Side-chain swaps in an antibody against a bacterial DUF465 protein

An arginine projects from a helix of the target, offering a long arm and a positive charge. Around it lie polar amides and greasy side chains, together forming the site that an antibody Fv addresses on this bacterial DUF465 domain-containing protein. Every structure and outcome here is computed, and none comes from an experiment.

The target sequence: MSVSTGDLLKMELIANNQEFRQLVQEHKNYEMRLGELAALPYPSNDELLEVAQLKKKKLLVKDKMESMVQVYKRKAASH

The starting antibody: VH: EVQLVQSGAEVKKPGASVKVSCKASGYTFTSYILYWVRQAPGQGLEWIGEIDPSNGNTNFNEKFKSRATLTVDTSTSTAYLELSSLRSEDTAVYYCARNIPGSYWGQGTLVTVSS VL: DIQMTQSPSSLSASVGDRVTITCKASQNIDAVLAWFQQKPGKAPKGLIYSASRLESGVPSRFSGSGSGTDFTLTISSLQPEDFATYYCQQQLTVPLTFGQGTKVEIK

A model of the two together, with the target as the first chain:
Amino acid sequence: MSVSTGDLLKMELIANNQEFRQLVQEHKNYEMRLGELAALPYPSNDELLEVAQLKKKKLLVKDKMESMVQVYKRKAASH
Amino acid sequence: EVQLVQSGAEVKKPGASVKVSCKASGYTFTSYILYWVRQAPGQGLEWIGEIDPSNGNTNFNEKFKSRATLTVDTSTSTAYLELSSLRSEDTAVYYCARNIPGSYWGQGTLVTVSS
Amino acid sequence: DIQMTQSPSSLSASVGDRVTITCKASQNIDAVLAWFQQKPGKAPKGLIYSASRLESGVPSRFSGSGSGTDFTLTISSLQPEDFATYYCQQQLTVPLTFGQGTKVEIK
Repeated sequence: MSVSTGDLLKMELIANNQEFRQLVQEHKNYEMRLGELAALPYPSNDELLEVAQLKKKKLLVKDKMESMVQVYKRKAASH
Repeated sequence: EVQLVQSGAEVKKPGASVKVSCKASGYTFTSYILYWVRQAPGQGLEWIGEIDPSNGNTNFNEKFKSRATLTVDTSTSTAYLELSSLRSEDTAVYYCARNIPGSYWGQGTLVTVSS
Repeated sequence: DIQMTQSPSSLSASVGDRVTITCKASQNIDAVLAWFQQKPGKAPKGLIYSASRLESGVPSRFSGSGSGTDFTLTISSLQPEDFATYYCQQQLTVPLTFGQGTKVEIK
């Protein structure tokens, strides 16, 4: 499958933007912890609260990453 | 064309410092992270650290953090690695490199540390 | 730190052989992986970035695949100039670690 233009811009940001690369790692850490919690047969109230908090954090990080891609895309187009 | 040209070979005694330069040309120096890798004789590649030339921010392999300094001079498009408190195990070829788009490496700088 | 483990550490093959080198990451790195070729006395040369994208000027006999933790570099028909050591590198998480290398010798 060919790589889309959006995928190329994300790879350029990962390689050349330290903040964006950190956000990608944070997003992955949240996904990993959510997977661990989803495997629990009888999660506690604290664990259910953690799931809700992680889902919020993951969405915020994803939104920030998407915003940074759009800013980068506009800068590339203006040149 | 993108080029990374490094300073020449160095011979140092244990305890000394070395400063290796990497002059970039053919691209916008401040738009790309530049990183440093070393290779001891007969060994693999070891990532040392990186610098964002636009703001001077660095990340390091913890192994080197106490002894390595990365700097840039944006007016000359030149990056520098300084490694202090040299030991014989620091004998290696040191490379600067830039990634995506493309992969570009300097020619390498041999640093020999011997008594 | 993310450990990158290559297999095999070395191999001998004949011209025309299909060669496969694997690289395993100790945790998920998506597709943020590069492959490099290094000939004796030379700087490494980029072959593949983003796990599967061929660098400009690299012969089409080289290909890469994988995502997550398991990655493969394939040389479809080995040529004499492909004698080299090959490295993978994960490019997602600081420190940006390399595999230990795979030395390819031509019989």

Numbering runs sequentially along each chain, without an antibody numbering scheme. Residues marked heavy-chain or light-chain belong to the antibody. Each step makes its swaps in the reference, the best design so far, and is compared with it.

What happens if we change heavy-chain asparagine 99 to aspartate and light-chain asparagine 28 to leucine? The first grazes target Asn16, and the second hydrogen-bonds to target Lys28.

Prediction: Affinity falls steeply, and the starting design stays the reference. The variant cannot be placed reliably. Leucine cannot keep the hydrogen bond and aspartate adds a charge, so either could be responsible.

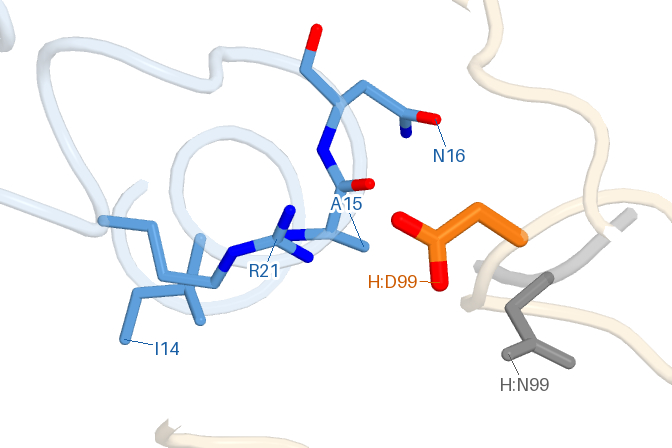
Heavy-chain asparagine 99 (gray) to aspartate (orange), overlaid on the reference pose near target Ala15, Asn16 and Arg21 (blue). The close-ups each come from a single predicted structure, whose polar contacts are dashed; the text follows the consensus of the predictions, so the two can differ.

How about heavy-chain isoleucine 33 to histidine, with light-chain valine 94 to tyrosine? The isoleucine rests against target Asn16 and Gln18, with a backbone hydrogen bond to Asn16, while the valine skims target Arg21.

Prediction: The modelled interaction gets much weaker, and we drop both swaps. No trustworthy pose emerges. Rigid rings may fit poorly where compact branched side chains sat.

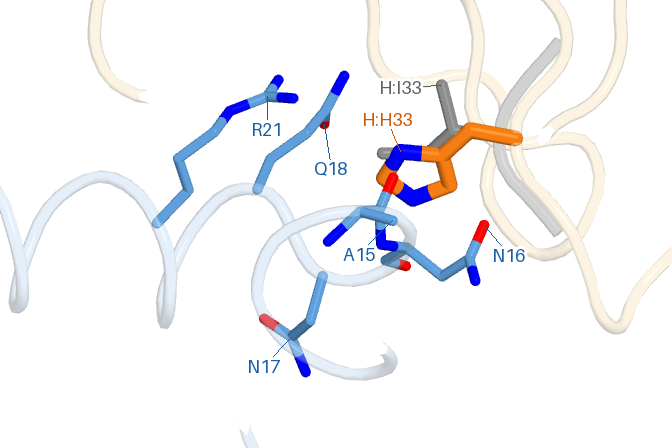
Heavy-chain isoleucine 33 to histidine, overlaid on the reference pose near target Asn16 and Gln18.

Suppose we change light-chain serine 50 to arginine and light-chain leucine 92 to phenylalanine? The serine meets target Met11, and the leucine lies against target Val24 and Lys28.

Prediction: Affinity is far lower, so the reference stands. The binding position is uncertain. A long, charged arginine might crowd the methionine, though the phenylalanine cannot be cleared of blame.

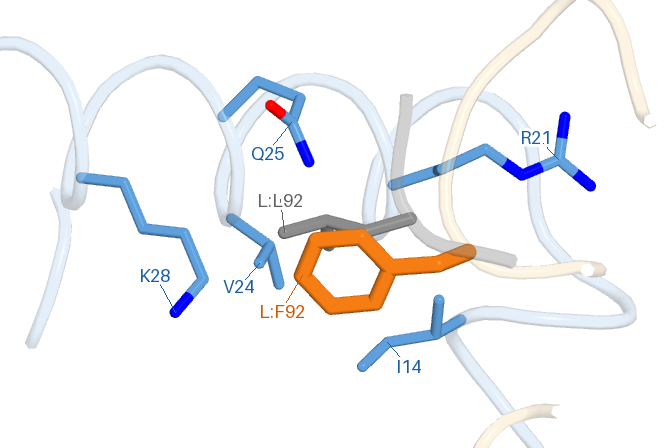
Light-chain leucine 92 to phenylalanine, with target Ile14, Val24 and Lys28.

What follows from heavy-chain isoleucine 33 to leucine and light-chain leucine 92 to tyrosine? The old residues touch target Asn16 and Gln18, and target Val24 and Lys28, respectively.

Prediction: Affinity rises, and both swaps enter the reference. Heavy-chain Leu33 keeps its neighbours but loses the backbone hydrogen bond, while light-chain Tyr92 covers target Ile14 and Val24. Light-chain Ala31 gains contact with target Met11, and light-chain Val32 and Gln91 with target Ala15. Broader nonpolar contact probably outweighs the losses, which include the salt bridge from light-chain Asp30 to target Lys28. Neither swap earns the credit alone.

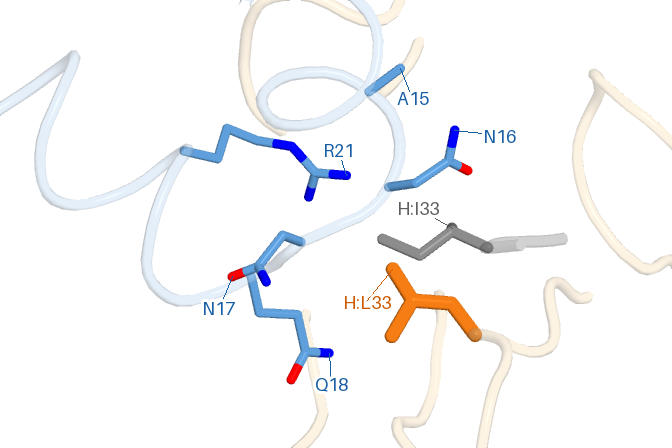
Heavy-chain isoleucine 33 to leucine, with target Asn16 and Gln18.

Now what of light-chain valine 32 to serine and light-chain tyrosine 92 to phenylalanine? The valine nestles against target Met11, Ile14 and Ala15, and the tyrosine against target Ile14 and Val24.

Prediction: A large fall in affinity leaves the reference in place. Phenylalanine keeps the ring's contacts and adds target Lys28, but serine only brushes Met11 and Ile14. Uncovering that greasy patch is a likely cost, and the missing tyrosine hydroxyl may matter too.

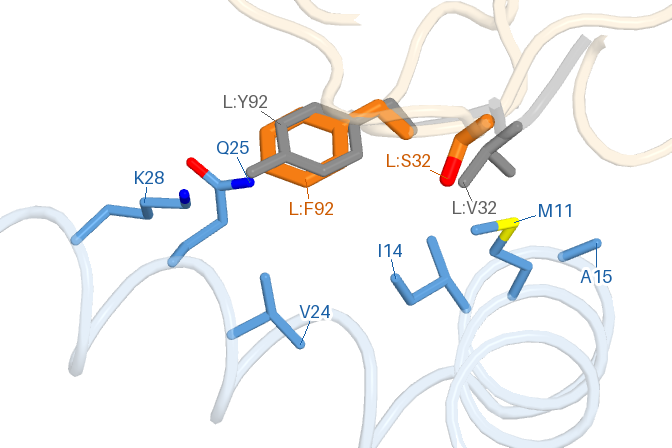
Light-chain tyrosine 92 to phenylalanine and valine 32 to serine, with target Met11, Ile14 and Val24.

What do heavy-chain proline 101 to glycine and light-chain threonine 93 to glutamine do? The proline grazes target Asn16, and the threonine lightly touches target Arg21 and Gln25.

Prediction: Affinity is about the same, and neither swap is kept. Glycine makes no lasting contact, though heavy-chain Ile100 now leans on Asn16. Glutamine extends its light touch to target Lys28. Both original side chains appear to contribute little.

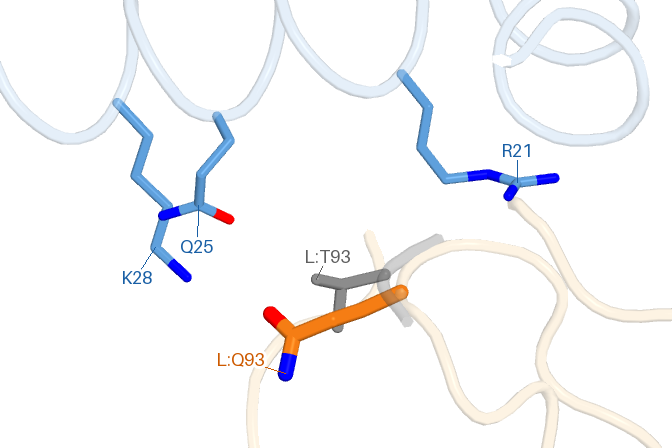
Light-chain threonine 93 to glutamine, with target Arg21, Gln25 and Lys28.

Where do light-chain alanine 31 to tyrosine and light-chain tyrosine 92 to histidine take us? The alanine sits against target Met11, and the existing tyrosine against target Ile14 and Val24.

Prediction: The modelled interaction gets far weaker, and the reference holds. With no dependable pose, we can only infer that a ring may overfill the space by Met11, or that the smaller, more polar histidine covers Ile14 and Val24 poorly.

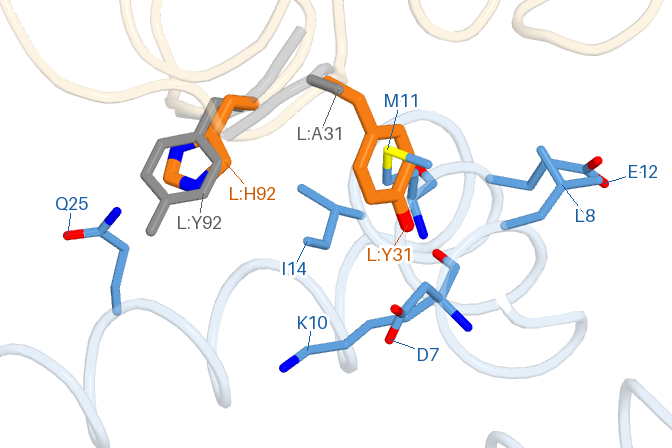
Light-chain tyrosine 92 to histidine and alanine 31 to tyrosine, overlaid on the reference pose near target Met11 and Ile14.

What if heavy-chain tyrosine 35 goes to leucine, along with heavy-chain isoleucine 100 to leucine? The tyrosine just reaches target Ala15, and the isoleucine's backbone hydrogen-bonds to target Asn16.

Prediction: Affinity falls sharply, and both swaps are discarded. The complex has no clear arrangement. Since leucine offers the same backbone, the old contacts do not explain this. The lost ring may have supported the antibody's own loops.

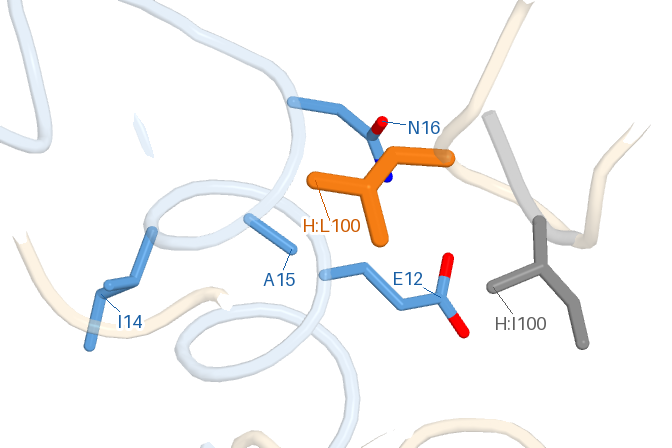
Heavy-chain isoleucine 100 to leucine, overlaid on the reference pose near target Glu12, Ala15 and Asn16.

How does the site take heavy-chain leucine 33 to aspartate and heavy-chain isoleucine 51 to histidine? The leucine lies along target Asn16 and Gln18, and the isoleucine skims Gln18.

Prediction: Affinity is much lower, so we keep the reference. Aspartate hydrogen-bonds to the Gln18 backbone but gives up leucine's snug contact, while histidine remains marginal. Heavy-chain Glu50 loses its hydrogen bond to Gln18. Light-chain Asp30 and Tyr92 gain polar links to target Lys28, yet these apparently cannot compensate. Partly burying a charge may be costly.

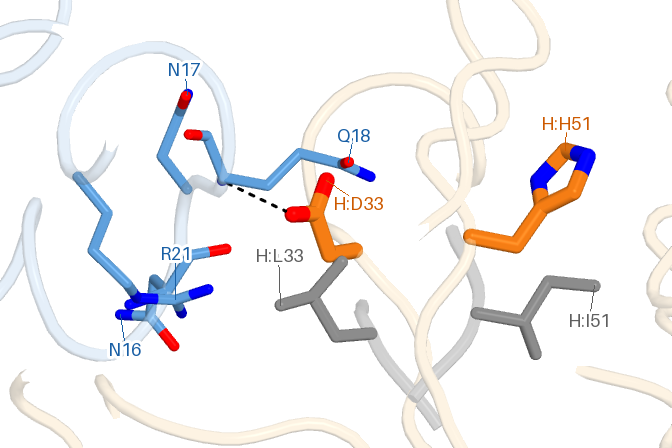
Heavy-chain leucine 33 to aspartate and isoleucine 51 to histidine, with target Asn16 and Gln18.

What comes of light-chain alanine 31 to leucine and light-chain arginine 53 to tryptophan? The alanine touches target Met11, and the arginine rests on target Leu8.

Prediction: The modelled interaction gets much weaker, and neither swap survives. The pose is unresolved. Leucine, like tyrosine earlier, may be too large beside Met11, although the bulky tryptophan is also a suspect.

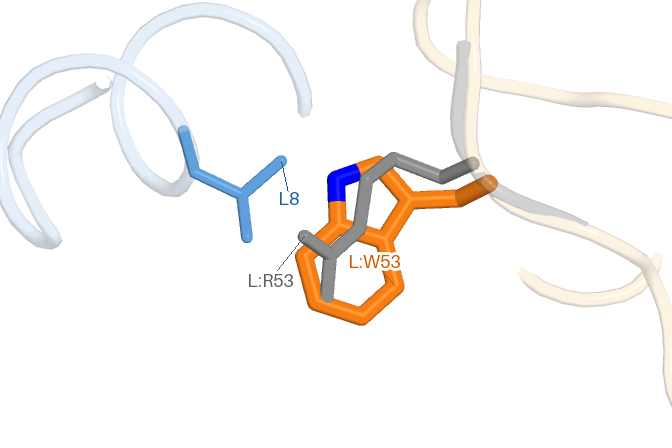
Light-chain arginine 53 to tryptophan, overlaid on the reference pose near target Leu8.

And heavy-chain leucine 33 to glutamine, with light-chain tyrosine 49 to asparagine? The leucine contacts target Asn16 and Gln18, while the framework tyrosine brushes target Glu12.

Prediction: Affinity is lower, and the reference is unchanged. Glutamine keeps leucine's contacts and hydrogen-bonds to Gln18, as does heavy-chain Asn59, but heavy-chain Glu50 stops doing so. The new asparagine has no stable partner on the target. Hydrogen bonds that displace water or each other may gain little, and the lost ring may count as well.

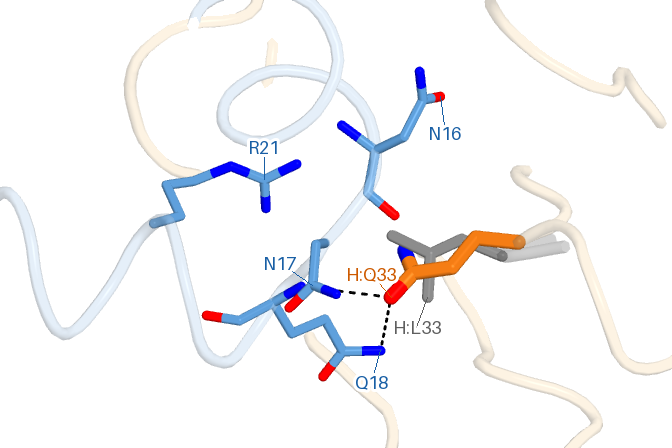
Heavy-chain leucine 33 to glutamine, with target Asn16 and Gln18.

What happens with light-chain valine 32 to alanine and light-chain valine 94 to alanine? The first meets target Met11, Ile14 and Ala15, and the second now leans on target Arg21.

Prediction: Affinity falls a long way, and both valines stay. No convincing pose is found. Trimming both side chains probably leaves gaps over the target's nonpolar surface.

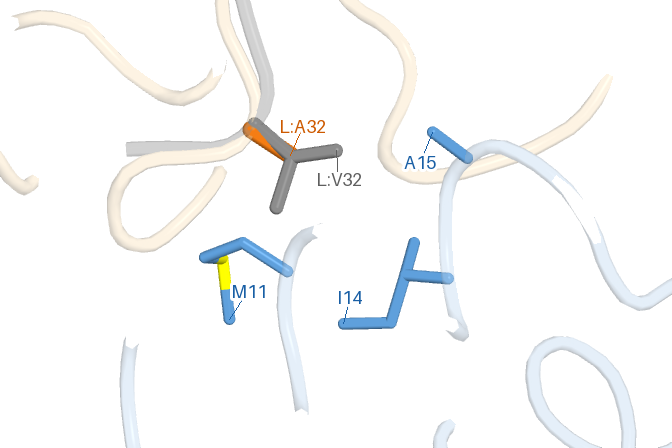
Light-chain valine 32 to alanine, with target Met11, Ile14 and Ala15.

How about heavy-chain threonine 58 to aspartate and light-chain valine 32 to isoleucine? The threonine grazes target Gln18, and the valine sits among target Met11, Ile14 and Ala15.

Prediction: Far lower affinity leaves the reference as it was, and the variant's placement is unclear. Smaller and larger replacements for this valine have now fared badly, suggesting a close fit, though each came with another swap.

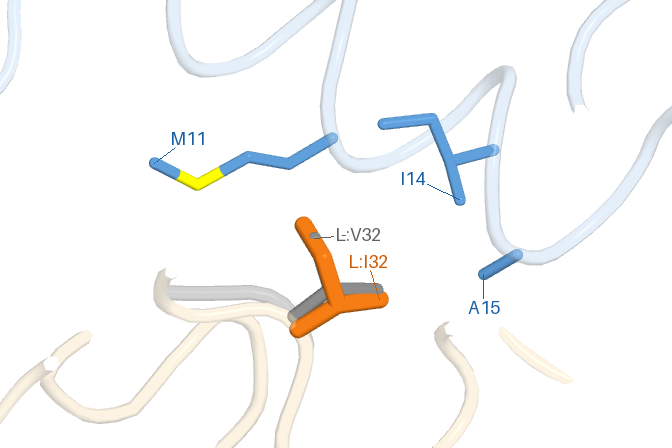
Light-chain valine 32 to isoleucine, with target Met11, Ile14 and Ala15.

What should we expect from heavy-chain tyrosine 35 to phenylalanine and light-chain leucine 96 to isoleucine? They make glancing contact with target Ala15 and Arg21, respectively.

Prediction: The modelled interaction is essentially unchanged, and the swaps are not adopted. Phenylalanine has no persistent target contact, and isoleucine still skims Arg21. The hydroxyl seems dispensable, while the earlier leucine result hints that the ring may not be.

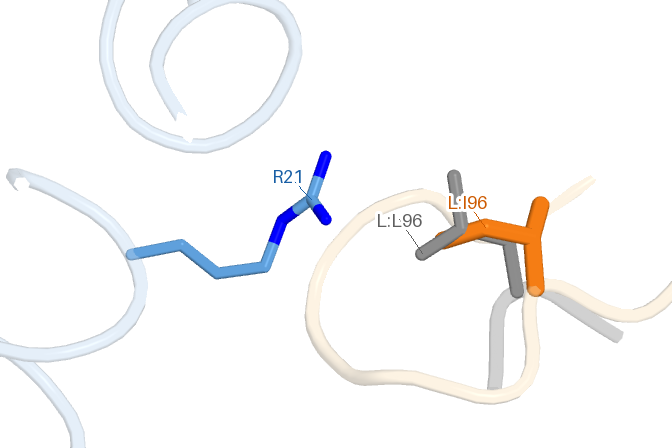
Light-chain leucine 96 to isoleucine, with target Arg21.

Suppose we change heavy-chain aspartate 52 to asparagine and light-chain alanine 31 to glycine? The aspartate lightly touches target Gln18, and the alanine presses against target Met11.

Prediction: Affinity is higher, and this becomes the reference. Asparagine still only grazes Gln18, and glycine draws back to a faint contact with Met11. The contacts do not explain the gain. Removing a charge near heavy-chain Glu50 or easing the light-chain loop are possibilities.

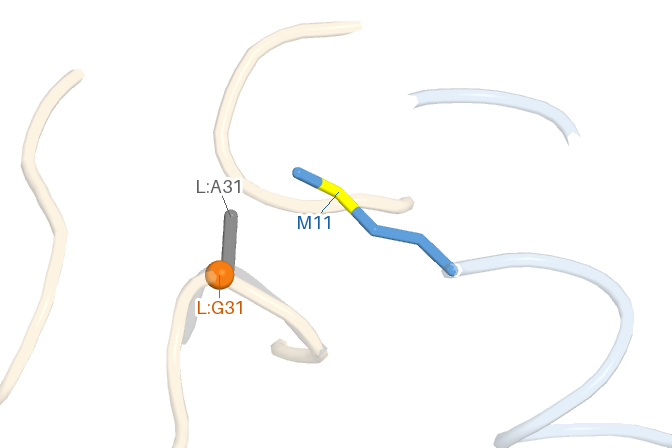
Light-chain alanine 31 to glycine, with target Met11.

What about heavy-chain isoleucine 100 to methionine and light-chain glycine 31 to alanine? The isoleucine's backbone hydrogen-bonds to target Asn16, and the glycine brushes target Met11.

Prediction: Affinity holds about level, so the reference remains. Methionine keeps the hydrogen bond and reaches target Glu12, and alanine regains its Met11 contact. Heavy-chain Asn99, however, loses a hydrogen bond to the backbone of target Ala15. Gains and losses may cancel.

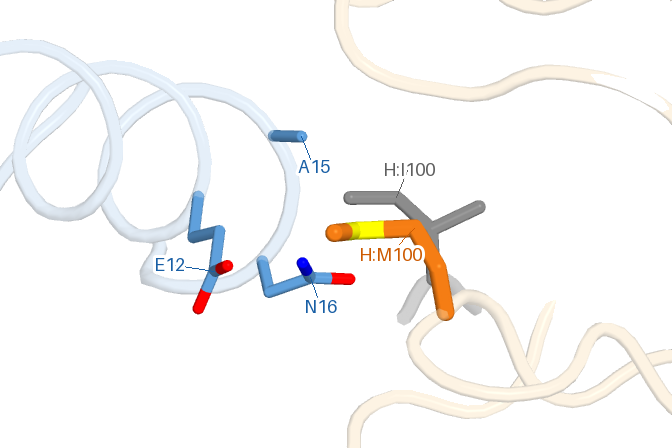
Heavy-chain isoleucine 100 to methionine, with target Glu12, Ala15 and Asn16.

The best design overall carries heavy-chain Leu33 and Asn52 with light-chain Gly31 and Tyr92. Its predicted affinity is far higher than at the start, and confidence in its modelled interface is moderate.

Its sequence: VH: EVQLVQSGAEVKKPGASVKVSCKASGYTFTSYLLYWVRQAPGQGLEWIGEINPSNGNTNFNEKFKSRATLTVDTSTSTAYLELSSLRSEDTAVYYCARNIPGSYWGQGTLVTVSS VL: DIQMTQSPSSLSASVGDRVTITCKASQNIDGVLAWFQQKPGKAPKGLIYSASRLESGVPSRFSGSGSGTDFTLTISSLQPEDFATYYCQQQYTVPLTFGQGTKVEIK

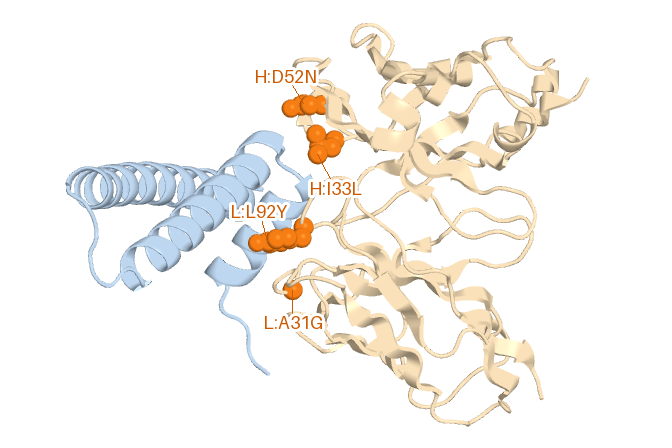
The final complex, with the target pale blue, the antibody pale orange and the side chains that differ from the start as orange spheres.

So what does this target want? The predictions favor closely fitted cover for its nonpolar patch: light-chain Val32 on target Met11, Ile14 and Ala15, and light-chain Tyr92 on target Ile14 and Val24, hydrogen-bonding to target Lys28. Beside Met11 they favor small residues, glycine or alanine at light-chain 31 and serine at light-chain 50.

At the polar patch they favor aliphatic heavy-chain Leu33 against target Asn16 and Gln18. Around it, heavy-chain Asn99 and the backbone of heavy-chain Ile100 hydrogen-bond to Asn16, and the backbone of heavy-chain Asn57 to Gln18. Target Arg21 takes a salt bridge from heavy-chain Glu50 and nonpolar contact from light-chain Val94.

The predictions argue against bulk beside Met11, resizing light-chain Val32, replacing light-chain Tyr92 and putting polar or charged residues at heavy-chain 33. Because the swaps always come in pairs, each of these preferences is an inference.